# Side-chain preferences of a minibinder against TFB5

The binder covers a surface made of β-strands and an adjoining helical patch on TFB5, a subunit of general transcription and DNA repair factor IIH, here from Pezizomycotina.

Target sequence: MPRAVKGVLVECDPSIKAIILKIDEDHHHAFIVEDLDEDHLVVKEAKLAELKERLEKILEKTQMMEKDDDSDPDQPG

Starting 70-residue binder: QPAADYVQEWGGNGILAFPLPVAAAEDDGPVEEYAREARRILRAADELERMPKYARFARVARRLLERRLQ

In silico complex, binder last:
């Protein structure tokens, strides 16, 4: 018997949101329940783990975070 | 105060995740169960709103739940 579908509110940077939207598109919109604004989405809870795994693989390859390598300060100041 | 335990951070990428009830798909199942869950989550969001780093996130969660409870 179907009940309320559980979702997860996700807050993320717009560039990360764009990646999530692409993943969702590539999987026939299986992940996203609602697109709220530039920084917020609602994702199906049952699909959250799969989405997280796919996102983490993509971010690892693109190196979105400078966690272990500090390249340089390119801020003019 | 375990409200902050509801928030998940994904690998230091600044991604926050917070569980929410969503309305039943297409039938009039136990609305009471949905409303009970929504009130529980609203209390957690209220506690998060008092924390500066989560205040914006909590406000978005509250707005979404209130919209769906109409």
């Amino acid at each position: 018997m179907p009940r309320a579908v559980k979702g997860v509110l996700v807050e993320c940077d717009p560039s990360i949101k764009a990646i999530i939207l692409k993943i969702d598109e590539d999987h026939h919109h299986a992940f996203i329940v609602e697109d709220l604004d530039e920084d917020h989405l609602v994702v199906k809870e049952a699909k959250l783990a799969e989405l997280k795994e796919r996102l983490e693989k993509i971010l690892e390859k693109t190196q979105m975070m400078e966690k272990d390598d500090d390249s340089d300060p390119d801020q003019p100041g | 105060q375990p409200a902050a335990d509801y928030v998940q951070e994904w690998g230091g990428n600044g991604i926050l995740a917070f569980p929410l009830p969503v309305a039943a798909a297409e039938d009039d199942g136990p609305v009471e169960e949905y409303a009970r869950e929504a009130r529980r989550i609203l209390r957690a969001a209220d506690e998060l709103e008092r924390m500066p780093k989560y205040a914006r996130f909590a406000r978005v969660a509250r707005r979404l739940l209130e919209r769906r409870l109409q």

At the outset, binder Leu16, Phe18, Leu20 and Val22 form a strand that pairs with the backbone of target Glu11, Leu9, Gly7 and Val5. Binder Trp10 rests against the helical patch, while the binder's second helix lies across the target's strands. All structures here are predicted, and every judgement of binding is computed from them rather than measured. Each design alters the parent sequence, meaning the best one so far.

## 1. Asp27 to Gly

Once Gly replaces Asp27, predicted affinity is essentially unchanged. Neither residue makes lasting contact with the target from this loop, which may explain the indifference. The parent sequence keeps Asp27.

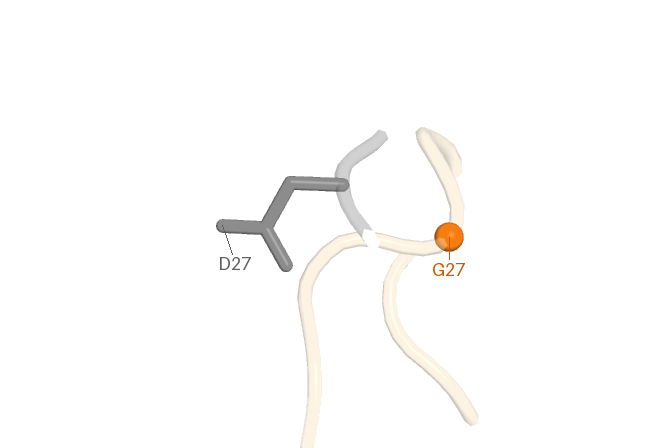
Asp27 to Gly, with the old binder overlaid on the new pose, the old side chain gray and the new orange; target residues, elsewhere blue, are too distant to appear. Throughout, dashed lines are the polar contacts of just the one model drawn; the text goes by what most predictions agree on, which may be fewer bonds.

## 2. Leu20 to Val

On a first computed assessment, Leu20 to Val seems to help binding. Both residues hydrogen-bond to target Gly7 through the backbone, but side-chain contact moves from target Leu9 to Gly7 and Val8. The shorter side chain may let the paired strands sit together more comfortably. Val20 is carried forward.

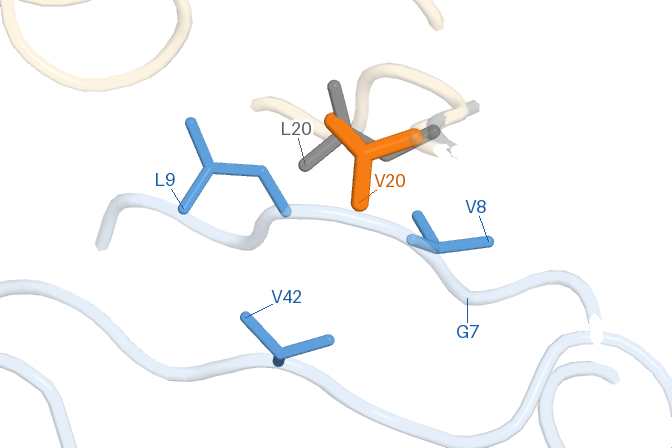
Leu20 to Val, beside target Gly7, Val8, Leu9 and Val42.

## 3. Phe57 to Leu

According to the model, Phe57 to Leu probably raises affinity. This second-helix position still touches target Leu9 and Glu11 and adds a backbone hydrogen bond to Glu11, against which binder Arg56 now also packs. Removing the ring plausibly lets the helix settle better. Leu57 joins the parent sequence.

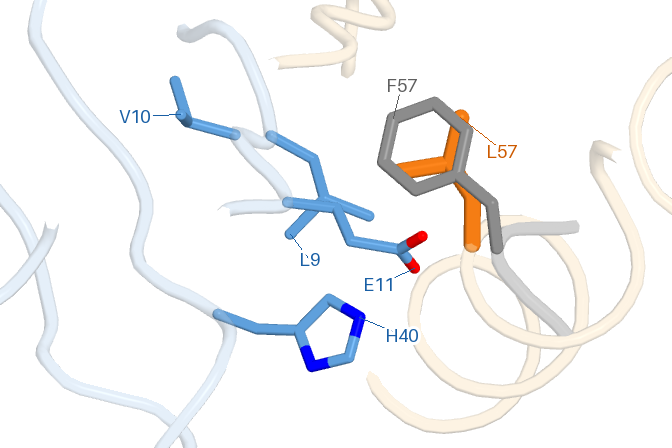
Phe57 to Leu, with target Leu9, Val10, Glu11 and His40.

## 4. Ile15 to Val

Carrying Ile15 to Val, the design is predicted to bind much like the parent sequence. The shortened strand residue keeps target Cys12 but loses Ile16, while binder Val22 gains contact with target Lys6. These changes may offset each other, and Ile15 stays.

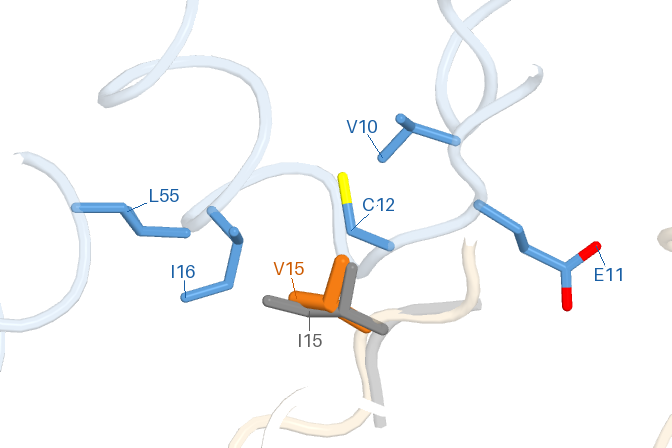
Ile15 to Val, near target Cys12, Ile16 and Leu55.

## 5. Pro21 to Phe

Pro21 to Phe probably makes no difference to modelled binding. Proline only grazes target Val5 from the pairing strand, whereas phenylalanine lies against Ala4 and Lys6. Binder Val22 also reaches target Val42, but binder Arg68 loses its salt bridge to target Glu34. The added packing brings no evident net benefit, so Pro21 remains.

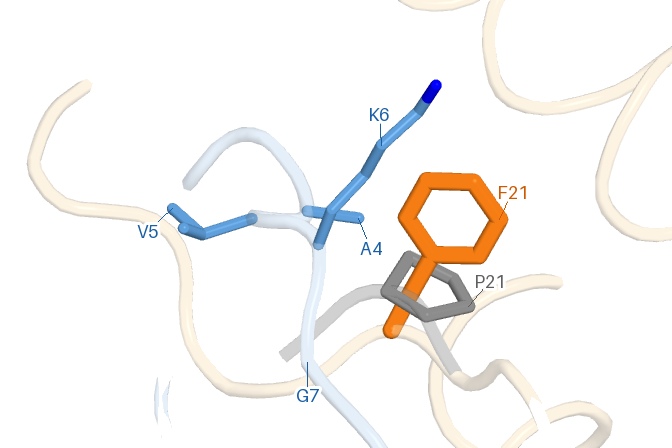
Pro21 to Phe, alongside target Ala4, Val5, Lys6 and Gly7.

## 6. Arg56 to Lys

With Lys in place of Arg56, affinity is expected to stay about level. Arginine forms salt bridges from the second helix to target Glu11 and Asp39; lysine retains the Asp39 bridge and touches His40. Either positive side chain appears adequate beside this acidic patch. Arg56 is retained.

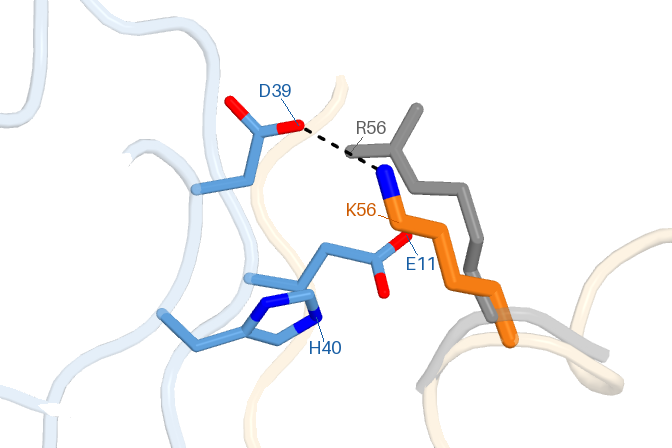
Arg56 to Lys, with target Glu11, Asp39 and His40.

## 7. Arg68 to Val

At first reading, the prediction for Arg68 to Val seems neutral. The salt bridge from the end of the second helix to target Glu34 disappears, and valine finds no stable partner. That bridge may contribute little, as is common for exposed charge pairs. The parent sequence is unchanged.

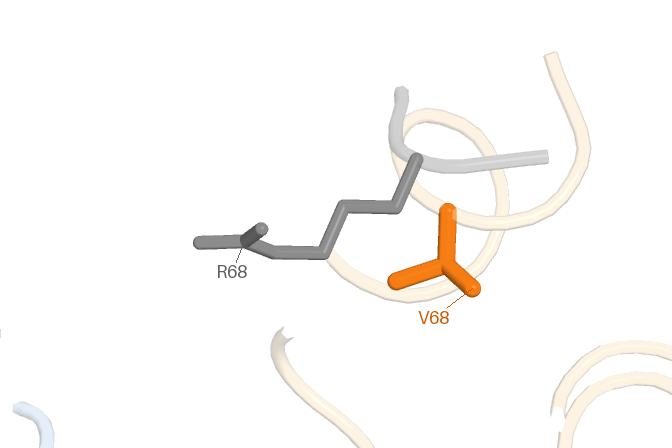
Arg68 to Val, with the old binder overlaid on the new pose and no target residue near enough to draw.

## 8. Arg67 to Lys

The model suggests that Arg67 to Lys probably leaves affinity as it is. Lysine does not maintain this helical position's salt bridge to target Glu34, and binder Tyr34 loses contact with target Ala4. Neither interaction appears decisive in this setting. Arg67 stays.

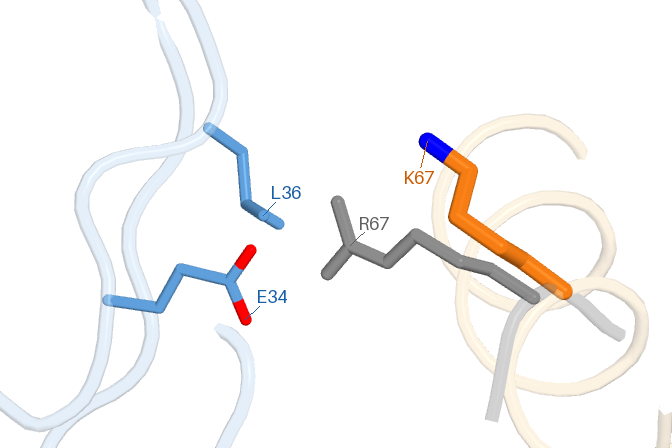
Arg67 to Lys, near target Glu34 and Leu36.

## 9. Arg68 to Phe

Carrying Arg68 to Phe, the design is predicted to bind more strongly than the parent sequence. The residue exchanges its salt bridge to target Glu34 for packing against Ala4. Binder Ala24 also gains a backbone hydrogen bond with target Arg3 and contact with Val5, while binder Asp27 comes to lie against Arg3.

Since valine removes the same bridge without benefit, the gain plausibly comes from the larger ring reaching the target's N-terminal segment and helping to position it along the binder's loop. Phe68 is carried forward.

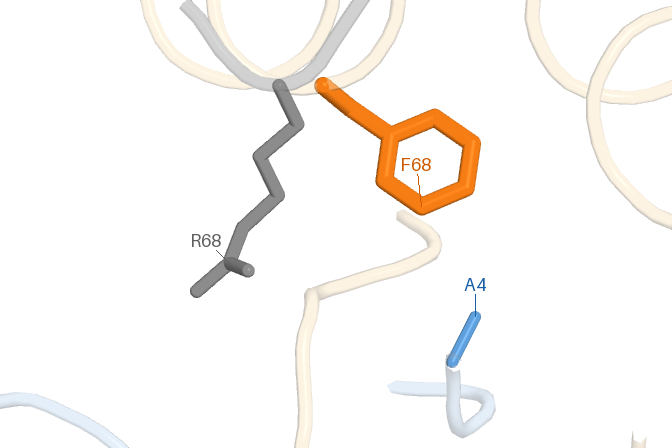
Arg68 to Phe beside target Ala4, with the old binder overlaid on the new pose.

## 10. Val60 to Thr

Val60 to Thr probably has no real effect on predicted binding. Threonine resembles valine in shape and preserves the helix's contacts with target Leu9 and His40, although binder Val20 no longer packs against target Gly7. The site seems to tolerate a hydroxyl group, but Val60 remains.

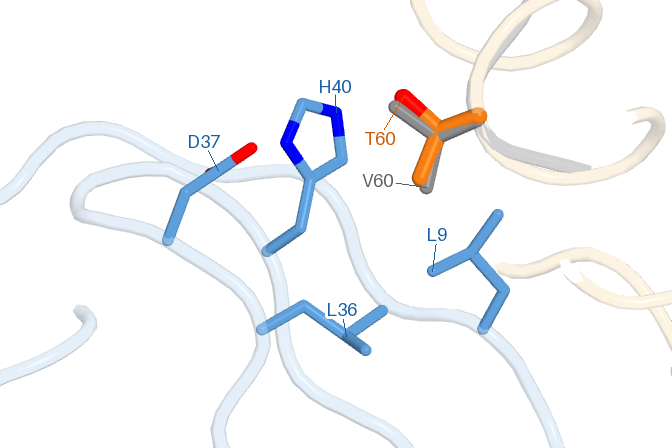
Val60 to Thr, among target Leu9, Leu36, Asp37 and His40.

## 11. Leu57 to Lys

Once Lys replaces Leu57, predicted affinity is far lower. Lysine forms a salt bridge with target Glu11 but gives up the backbone hydrogen bond to it and the packing against Leu9. Elsewhere, binder Val20 loses its packing against target Gly7, and binder Asp27 its packing and salt bridge with target Arg3. A charge pair is apparently a poor substitute for nonpolar cover over Leu9. Leu57 is kept.

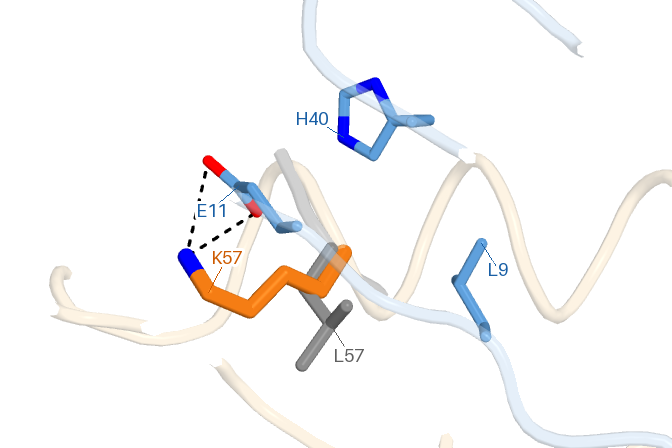
Leu57 to Lys, with target Leu9, Glu11 and His40.

## 12. Val20 to Ile

On a brief look at the prediction, Val20 to Ile seems to hurt binding. The backbone hydrogen bond to target Gly7 survives, but packing against Gly7, Val8 and Leu9 is lost, as is the bridge from binder Asp27 to target Arg3. Both leucine and isoleucine trail valine, suggesting that small size matters here and β-branching alone is insufficient. Val20 stays.

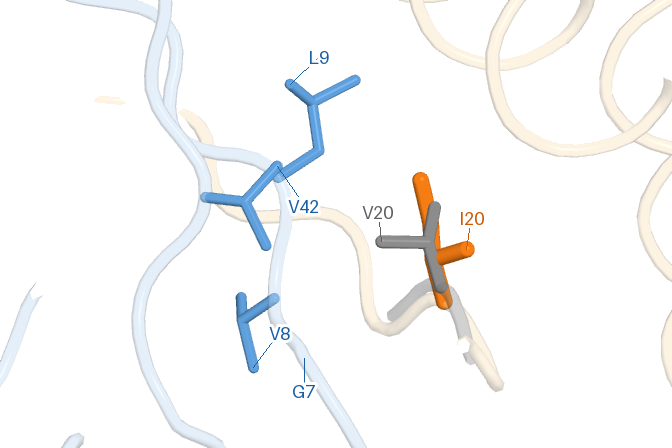
Val20 to Ile, beside target Gly7, Val8, Leu9 and Val42.

## 13. Val60 to Ile

By the model's estimate, Val60 to Ile probably does not alter affinity. Isoleucine meets target Leu9 and His40, just as valine and threonine do. This helical site seems to have room for an extra carbon without rewarding it, and the parent sequence retains valine.

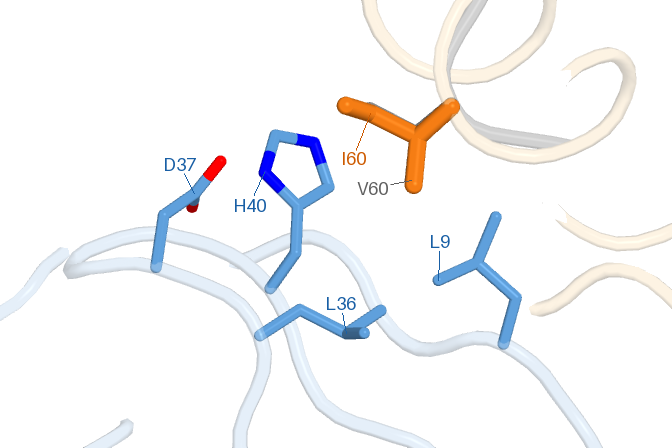
Val60 to Ile, among target Leu9, Leu36, Asp37 and His40.

## 14. Arg67 to His

Bearing Arg67 to His, the design is expected to bind about as well as the parent sequence. Like lysine, histidine loses the salt bridge to target Glu34 and makes no persistent contact instead, again implying that the bridge is dispensable. The mutation is not adopted.

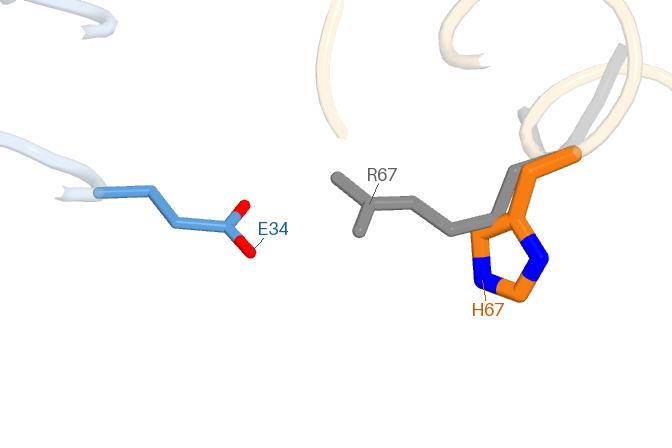
Arg67 to His, near target Glu34.

## 15. Leu57 to Tyr

Leu57 to Tyr probably impairs binding, and the predicted loss is large. Local contacts do not explain it: tyrosine keeps leucine's interactions, touches target Val10 and hydrogen-bonds to the Leu9 backbone. Farther away, however, binder Ala24 loses its backbone bond to target Arg3, and packing is lost between binder Asp27 and Arg3 and between binder Val20 and target Gly7. As phenylalanine also trails leucine, a ring here may disturb how the whole binder sits. Leu57 remains.

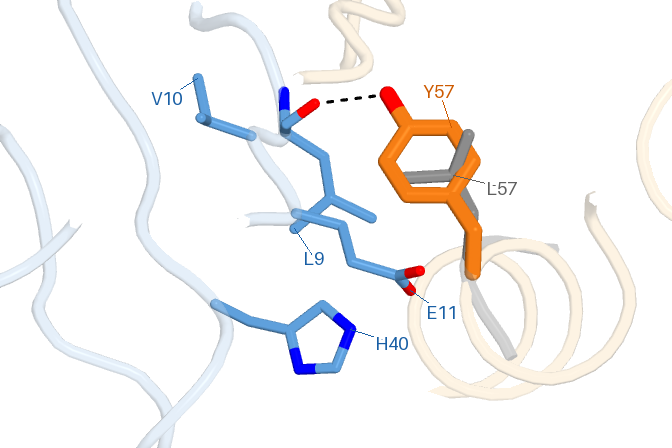
Leu57 to Tyr, with target Leu9, Val10, Glu11 and His40.

## 16. Asp27 to Gly

Once Asp27 to Gly enters the present parent sequence, predicted affinity is higher. Aspartate's packing and salt bridge with target Arg3 give way to a backbone hydrogen bond to that residue, while binder Val20 loses its packing against target Gly7. Glycine's flexibility may help the loop follow the target's N-terminal segment.

The same mutation is neutral in design 1, where this position does not engage the target, so its value appears to depend on the intervening mutations. Gly27 is kept.

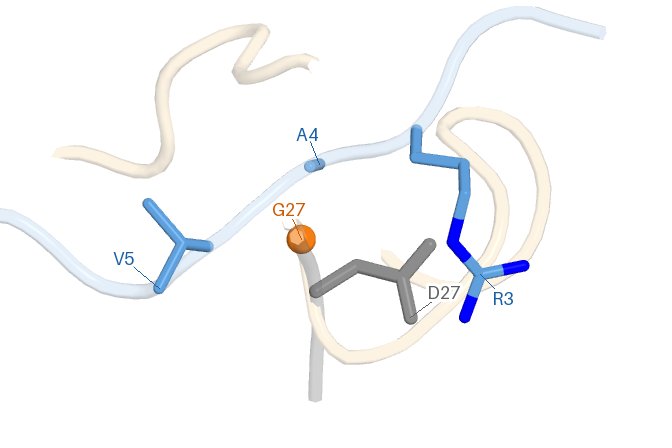
Asp27 to Gly, beside target Arg3, Ala4 and Val5.

## What the target asks of a binder

Design 16 is the best overall, combining Leu20 to Val, Asp27 to Gly, Phe57 to Leu and Arg68 to Phe. Its predicted binding is far better than that of the starting sequence, and its interface is modelled with confidence.

Final sequence: QPAADYVQEWGGNGILAFPVPVAAAEGDGPVEEYAREARRILRAADELERMPKYARLARVARRLLERFLQ

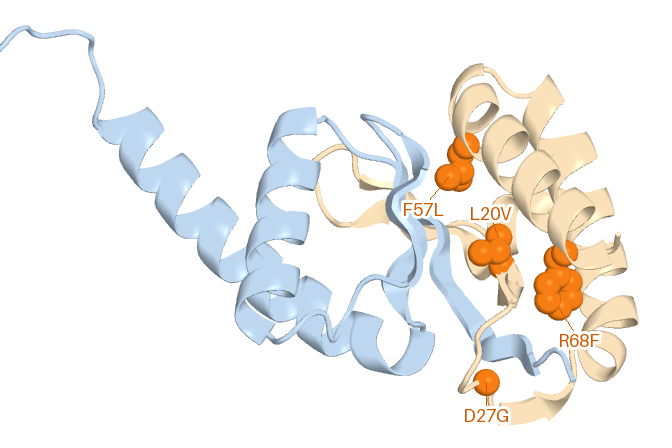
The final complex, with the target pale blue, the binder pale orange and side chains that differ from the start as orange spheres.

The predictions favor extended backbone pairing, with binder positions 16, 18, 20, 22 and 24 running along the target from Glu11 to Arg3, and Gly27, Asp28, Gly29 and Val31 holding its N-terminal segment. Binder Trp10 covers target Leu48, Lys52 and Leu55, and binder Leu64 covers Leu9 and Leu36, though neither position is varied.

Among the side chains compared, the predictions prefer a compact valine at 20, an aliphatic leucine at 57 over target Leu9, a phenylalanine at 68 that reaches target Ala4 and, with these in place, a flexible glycine at 27. Position 56 accepts arginine or lysine, position 60 accepts any β-branched residue, and individual salt bridges to target Glu34 appear optional. The choices to avoid are larger side chains at 20 and lysine or aromatic rings at 57, even where they add polar contacts.